The starting design was a nanobody (VHH) directed against a carrier domain-containing protein from Burkholderiales. All structures and binding outcomes described here were computed, and none was measured.

Target sequence: MTKEDAVISLLEQFLREEANSHVRELLLGAVSAHGVNPATAQQKFEFNRFEVTLDFLGDIALIEDVLDPTESGEVQLQLAEFVNCLSQNSSSDT

Starting nanobody sequence: QVQLVETGGGLVQAGGSLRLSCAASGSTSGIYGTGWFRQAPGKEREFVATINVDGGSTYYADSVKGRFTISRDNGKNMVYLQMHSLKPEDTAIYYCAASARRSSSGSGLKTYWGQGTQVTVSS

Predicted starting complex, target first:
Amino acid sequence: MTKEDAVISLLEQFLREEANSHVRELLLGAVSAHGVNPATAQQKFEFNRFEVTLDFLGDIALIEDVLDPTESGEVQLQLAEFVNCLSQNSSSDT
Amino acid sequence: QVQLVETGGGLVQAGGSLRLSCAASGSTSGIYGTGWFRQAPGKEREFVATINVDGGSTYYADSVKGRFTISRDNGKNMVYLQMHSLKPEDTAIYYCAASARRSSSGSGLKTYWGQGTQVTVSS
Repeated sequence: MTKEDAVISLLEQFLREEANSHVRELLLGAVSAHGVNPATAQQKFEFNRFEVTLDFLGDIALIEDVLDPTESGEVQLQLAEFVNCLSQNSSSDT
Repeated sequence: QVQLVETGGGLVQAGGSLRLSCAASGSTSGIYGTGWFRQAPGKEREFVATINVDGGSTYYADSVKGRFTISRDNGKNMVYLQMHSLKPEDTAIYYCAASARRSSSGSGLKTYWGQGTQVTVSS
């Protein structure tokens, strides 16, 4: 018997595993600080399992799983979508 | 690999206009955005303007809003900075920068820089 578990996206894995309130404030703060003083083209954050790159030239976020260096180990989305996920992610909301 | 070449710099009188061009070559289909930065002698490099890959979103430093316009032609190969009402304070080397995926697996995003073009605004 094989049952394929529901596949969750790499983004959802990052949000569930590492995006606690401190990580969310750190990332949202970086986006806000760029809006006030846009001195950098790009900012990279290295967490336990995941690395997050905020690219302000392209207006995107790249999330990489350090355990999987292949294409399946990364996801890219619009920076605004990422900000929404960080702001509105209330998984389990207790 | 992405290569960027700036052109259009030169000497101009205060109040004048100038148009900078940034030509991209190499693996240009992977470019997500392009921007302009500038550096005056003895100062840190500062942001001027950016435009994303689809020509939709633009951002400007407060010091250039209303005077400079960033634009892109069809595709991702040429980006322009139209400068009006130039001031001596705008004197700097202007650098084009682009963000793109590296071709290597697991390489993430990289910022590529041109060599710069000199803009000198005389009073």

Numbering is sequential along each chain. The nanobody sat across several target strands and their neighboring loops. In CDR3, Leu109 lay against target Thr53, Asp55, Ile60 and Leu62, Ser99 hydrogen-bonded to Asp55, Arg101 formed a salt bridge with Glu74, and Gly106 made a backbone hydrogen bond with Pro69. Tyr32 of CDR1 met target Ile60 and Gln76, and Thr50 of CDR2 rested on Leu57. Framework residues Phe37 and Phe47 covered target Ala41 and Pro38, respectively. Each mutant was compared with the working design, the best obtained up to that point.

## Mutant 1: G33Q + A98F

G33Q + A98F was predicted to weaken binding greatly. Binder Gly33 and Ala98 had both grazed target Leu57, with Gly33 also near Gly58, and the mutant could not be placed reliably. Either larger side chain may have crowded this loop.

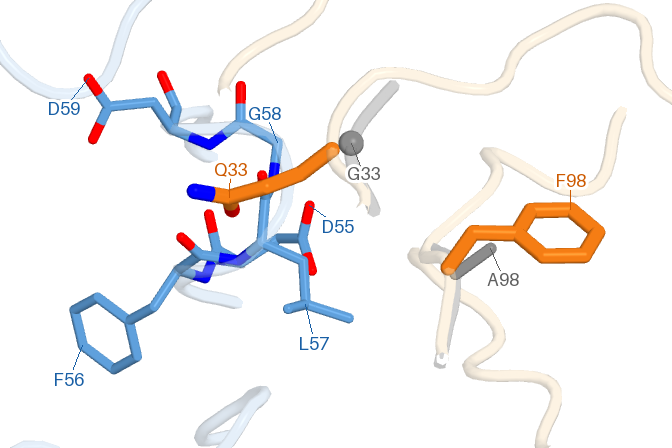
G33Q + A98F overlaid on the earlier pose near target Leu57 and Gly58, with old side chains gray, new ones orange and target residues blue. Here and below, any dashes link polar atoms that lie close in one sampled model; the text goes by what most predictions agree on, which may be fewer bonds.

## Mutant 2: G33I + G108I

A large loss of predicted binding followed G33I + G108I. Binder Gly108 had made only slight contact with target Leu62 and Glu64, as had Gly33 with Leu57 and Gly58. No dependable pose emerged, perhaps because branched isoleucine needs more room and allows less backbone freedom than glycine.

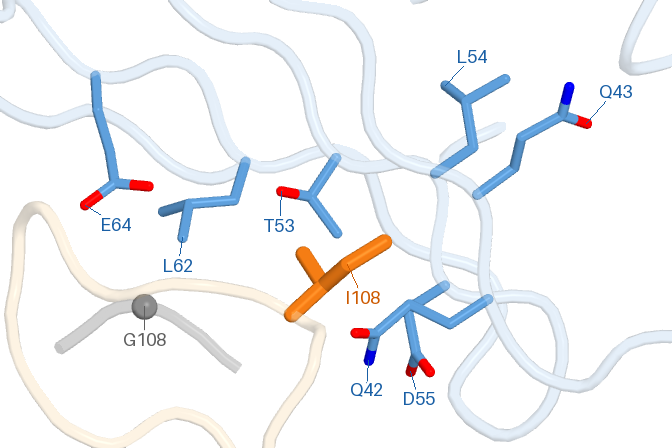
G108I overlaid on the earlier pose near target Leu62 and Glu64.

## Mutant 3: G35D

G35D was predicted to weaken binding. Binder Gly35 had just reached target Leu57, and with aspartate there the binding mode became uncertain. A carboxylate beside leucine would probably lose water without gaining a polar partner.

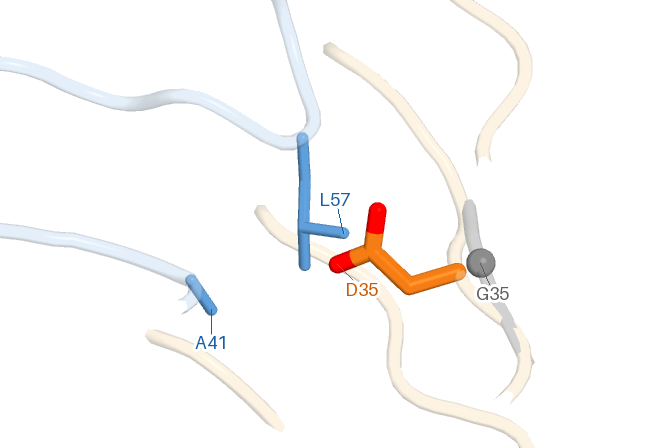
G35D overlaid on the earlier pose near target Ala41 and Leu57.

## Mutant 4: G33R + S99D

With G33R + S99D, predicted binding weakened sharply and no reliable complex formed. Binder Ser99 had hydrogen-bonded to target Asp55, which an aspartate would be expected to repel. Arginine also added bulk near target Leu57 and Gly58, so either mutation could have been responsible.

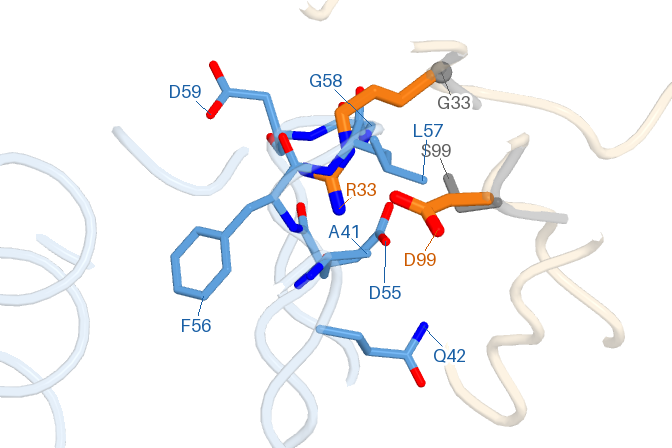
G33R + S99D overlaid on the earlier pose near target Asp55, Leu57 and Gly58.

## Mutant 5: S99N + L109I

S99N + L109I was predicted to strengthen binding and became the working design. Binder Asn99 kept serine's hydrogen bond to target Asp55 and its contact with Leu57, while adding a bond to the Ala41 backbone. Its longer, neutral amide seemed suited to bridging these sites. Binder Ile109 gave up target Ile60, retained Thr53, Asp55 and Leu62, and bonded through its backbone to Gln42.

Elsewhere, binder Phe37 reached target Thr40, Thr111 reached Ala41, and Thr50 bonded to the Leu57 backbone. Neither mutation was tested alone, so the gain belonged to the pair.

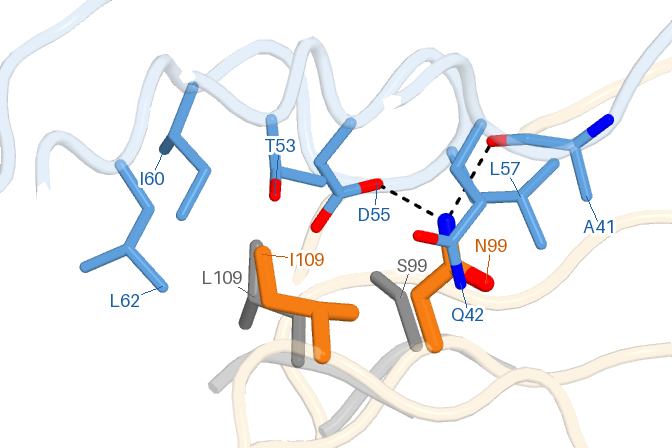
S99N + L109I with target Ala41, Gln42, Asp55, Leu57 and Leu62.

## Mutant 6: G106N + G108Q

G106N + G108Q was predicted to weaken binding severely, leaving the pose unresolved. Binder Gly106 had skimmed target Glu64, Pro69 and Glu74, while the Gly108 backbone had hydrogen-bonded to Glu64. Replacing both glycines may have disfavored the CDR3 shape supporting that bond.

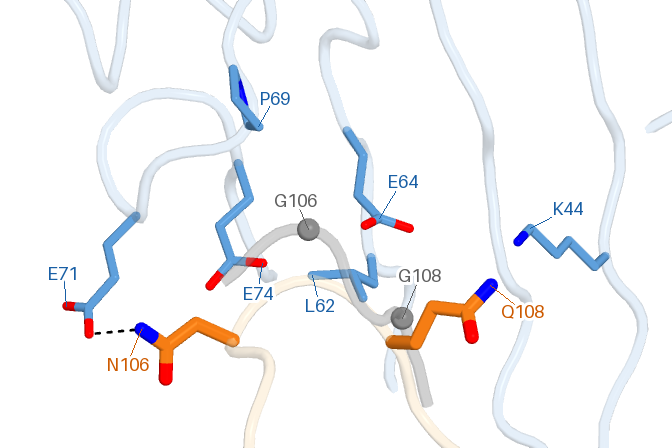
G106N + G108Q near target Glu64, Pro69 and Glu74.

## Mutant 7: N52S

N52S left predicted binding essentially unchanged and was not retained. Like asparagine, serine at binder position 52 lay against target Gly58, suggesting that either small polar residue sufficed. Binder Ser57 gained a hydrogen bond to target Asp59, and Arg101 a salt bridge to Glu64, without a net benefit.

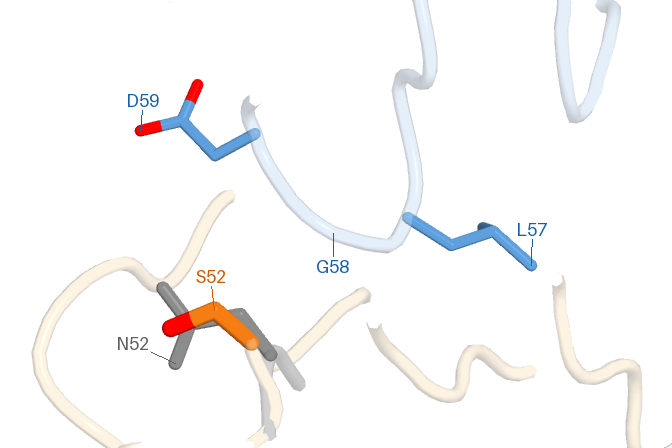
N52S beside target Leu57, Gly58 and Asp59.

## Mutant 8: Y32T

Y32T was predicted to strengthen binding, and it joined S99N + L109I in the working design. Binder Tyr32 had leaned on target Ile60 and hydrogen-bonded to Gln76. Threonine kept the Ile60 contact but bonded to Asp55 instead, its methyl and hydroxyl groups apparently suiting these adjacent nonpolar and acidic residues. Binder Arg101 now bonded to Gln76, possibly using space vacated by the ring, and Phe47 gained a backbone hydrogen bond with target Pro38.

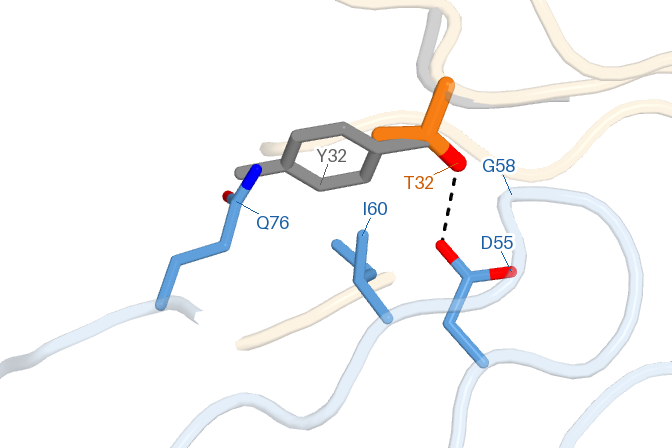
Y32T with target Asp55, Ile60 and Gln76.

## Mutant 9: G33H

Predicted binding became much weaker with G33H. Histidine pressed against target Leu57 and Gly58, which glycine had only brushed, and the nanobody shifted. Binder Thr32 lost target Asp55 and Ile60, and Asn52 lost Gly58. The added bulk appeared to displace useful neighboring contacts.

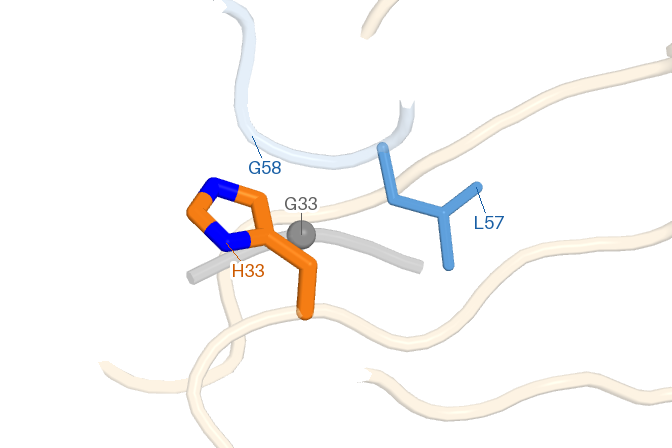
G33H against target Leu57 and Gly58.

## Mutant 10: R101Y + I109Q

R101Y + I109Q was predicted to weaken binding markedly. Binder Tyr101 still touched target Leu62 but lacked arginine's salt bridge to Glu74 and hydrogen bond to Gln76. Binder Gln109 kept its contacts with target Gln42 and Thr53 and hydrogen-bonded to Asp55, but lost Leu62. The new bond evidently did not offset the lost charge pairing and nonpolar contact, whose individual costs were not separated.

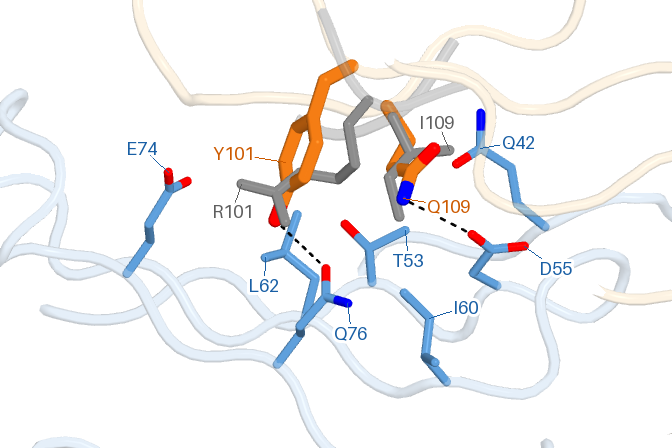
R101Y + I109Q with target Asp55, Leu62, Glu74 and Gln76.

## Mutant 11: S57N + G106R

S57N + G106R made little difference to predicted binding and was not adopted. Binder position 57 had no stable target contact as either serine or asparagine. Binder Arg106 lay along target Glu64, Pro69 and Glu74, which glycine had scarcely reached, forming a salt bridge to Glu64 and hydrogen bonds to the Asp65 and Asp68 backbones. Possibly offsetting this, binder Phe47 lost its backbone bond with target Pro38, and Thr111 lost Ala41.

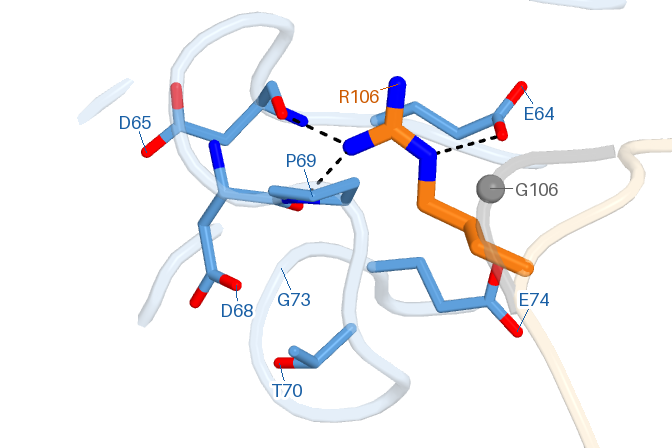
G106R with target Glu64, Asp65, Asp68, Pro69 and Glu74.

## Mutant 12: G106R

G106R alone was likewise neutral for predicted binding, and the working design kept its glycine. The arginine formed salt bridges with target Glu64 and Glu74 and bonded to the Asp68 and Thr70 backbones. However, the backbone bonds from binder Phe47 to target Pro38 and from Gly108 to Glu64 disappeared. A positive charge suited this acidic patch, but seemed to exchange one set of interactions for another.

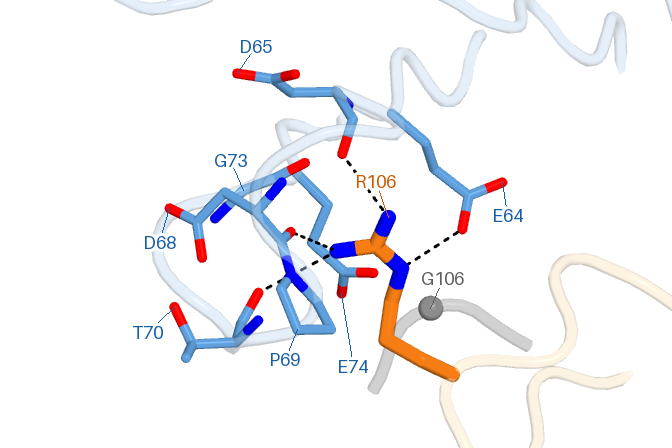
G106R with target Glu64, Asp68, Thr70 and Glu74.

## Mutant 13: G33K

G33K was predicted to weaken binding drastically, and no credible pose was found. Even flexible lysine apparently could not fit where binder Gly33 approached target Leu57 and Gly58. Every mutant with a side chain here fared poorly, whatever its chemistry, which pointed to a lack of space.

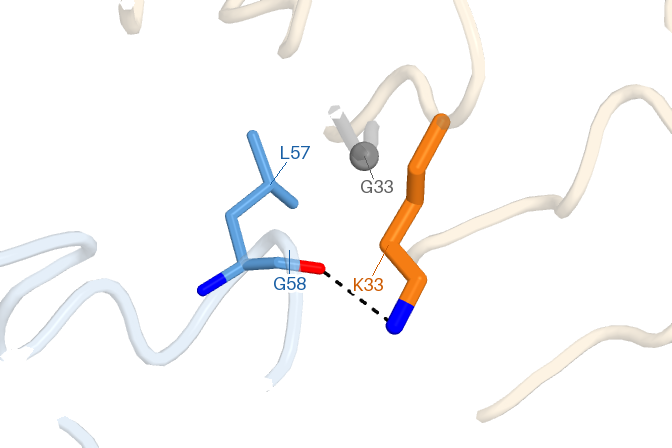
G33K near target Leu57 and Gly58.

## Mutant 14: S105P

Predicted binding held steady with S105P, which was not carried forward. Proline preserved the contact of binder Ser105 with target Thr70 and added one with Glu71. This part of CDR3 appeared to tolerate a rigid ring without profiting from it.

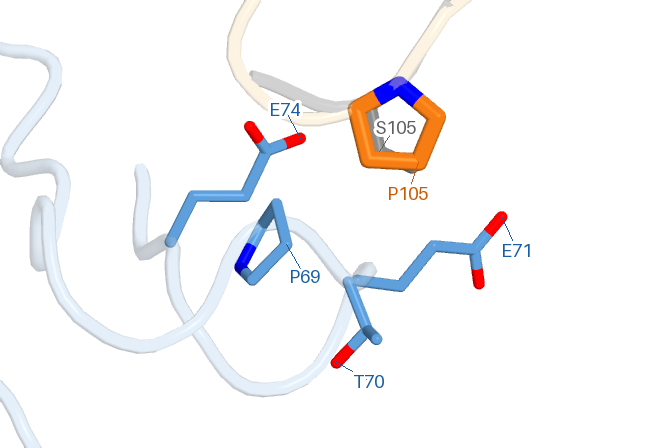
S105P beside target Thr70 and Glu71.

## Mutant 15: I109W + T111I

For I109W + T111I, the prediction was much weaker binding, with no trustworthy placement. Binder Ile109 had fitted against target Thr53, Asp55 and Leu62, where tryptophan may have been too large. Binder Thr111 had touched target Ala41 and hydrogen-bonded to Gln42, and isoleucine has no hydroxyl to offer. Either change could explain the loss.

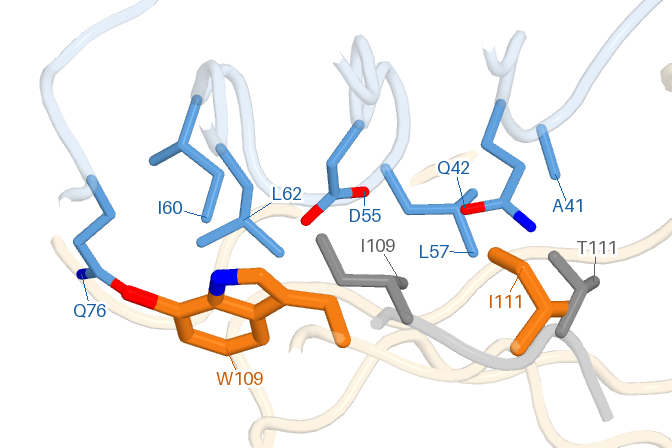
I109W + T111I near target Ala41, Gln42, Asp55 and Leu62.

## Mutant 16: G106R + S107G

G106R + S107G neither strengthened nor weakened predicted binding appreciably, and was set aside. Binder Arg106 now contacted only target Pro69, while Gly107, like the serine before it, hardly reached Glu64. The backbone bond from binder Gly108 to Glu64 was lost. The arginine's partners varied between mutants with no change in outcome, suggesting that it was not a firm anchor.

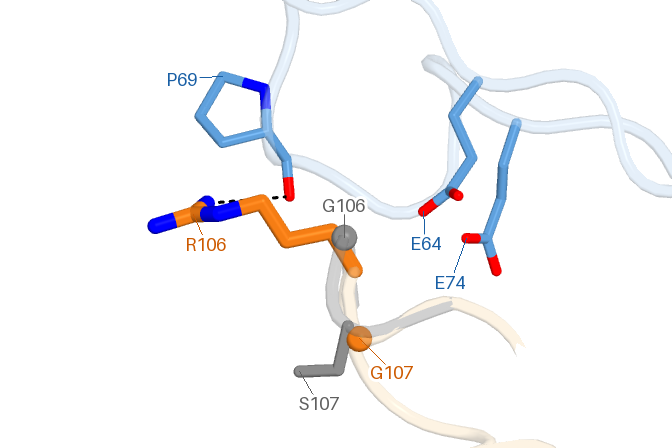
G106R + S107G near target Glu64, Pro69 and Glu74.

## Mutant 17: T32D + I109H

T32D + I109H was predicted to weaken binding substantially. Binder Asp32 lost threonine's hydrogen bond to target Asp55 and its Ile60 contact, instead touching Gly58 and placing a like charge near Asp55. Binder His109 kept target Gln42 and Leu62 but lost Thr53 and Asp55. Repulsion and poorer packing probably both contributed, although neither was isolated.

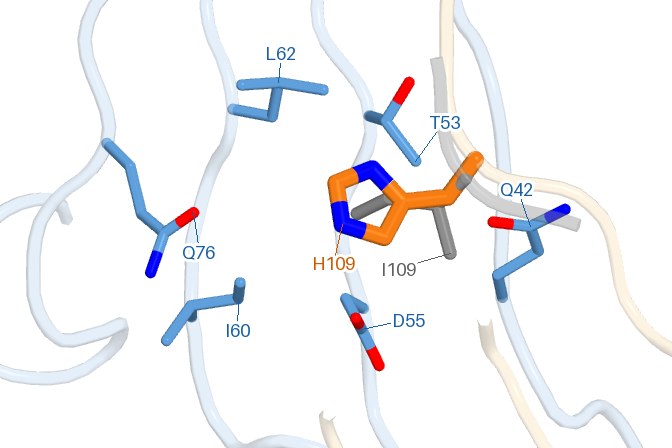
I109H with target Gln42, Thr53, Asp55 and Leu62.

## Final design and target preferences

The best design overall carried Y32T + S99N + L109I. It was predicted to bind far more strongly than the starting nanobody, with a confidently modelled interface.

Final nanobody sequence: QVQLVETGGGLVQAGGSLRLSCAASGSTSGITGTGWFRQAPGKEREFVATINVDGGSTYYADSVKGRFTISRDNGKNMVYLQMHSLKPEDTAIYYCAANARRSSSGSGIKTYWGQGTQVTVSS

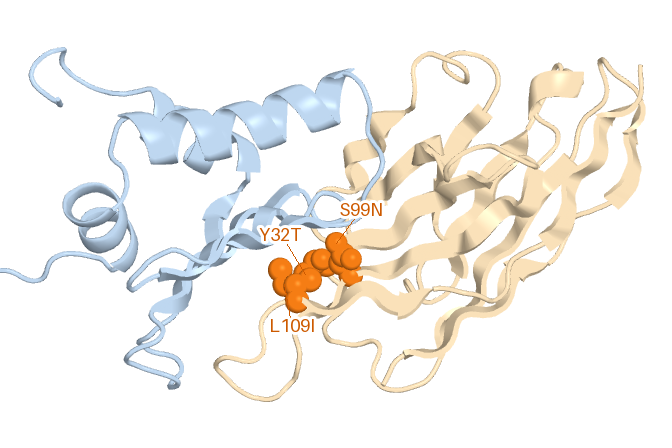
The final complex, with the target pale blue, the binder pale orange and the side chains that differ from the start as orange spheres.

The predictions favored compact, neutral hydrogen-bond donors around target Asp55, supplied by binder Thr32 and Asn99, which also covered Ile60 and Leu57, respectively. They favored a medium-sized aliphatic residue at binder position 109, against target Thr53 and Leu62, and keeping Arg101 to engage Glu74 and Gln76. Binder Phe37, Phe47 and Thr111 held the target stretch from Pro38 to Gln42, while Thr50 and Asn52 met Leu57 and Gly58. Much of this evidence came from paired mutations or retained contacts rather than single substitutions.

The predictions disfavored replacing binder Gly33 and placing an acid at position 35, both next to target Leu57. Less certainly, they argued against acids at binder positions 32 and 99, glutamine or aromatic rings at 109, and replacing Gly108. The substitutions that left predicted binding unchanged, at binder positions 52, 57 and 105 to 107, suggested some freedom there, but extra contacts alone brought no gain.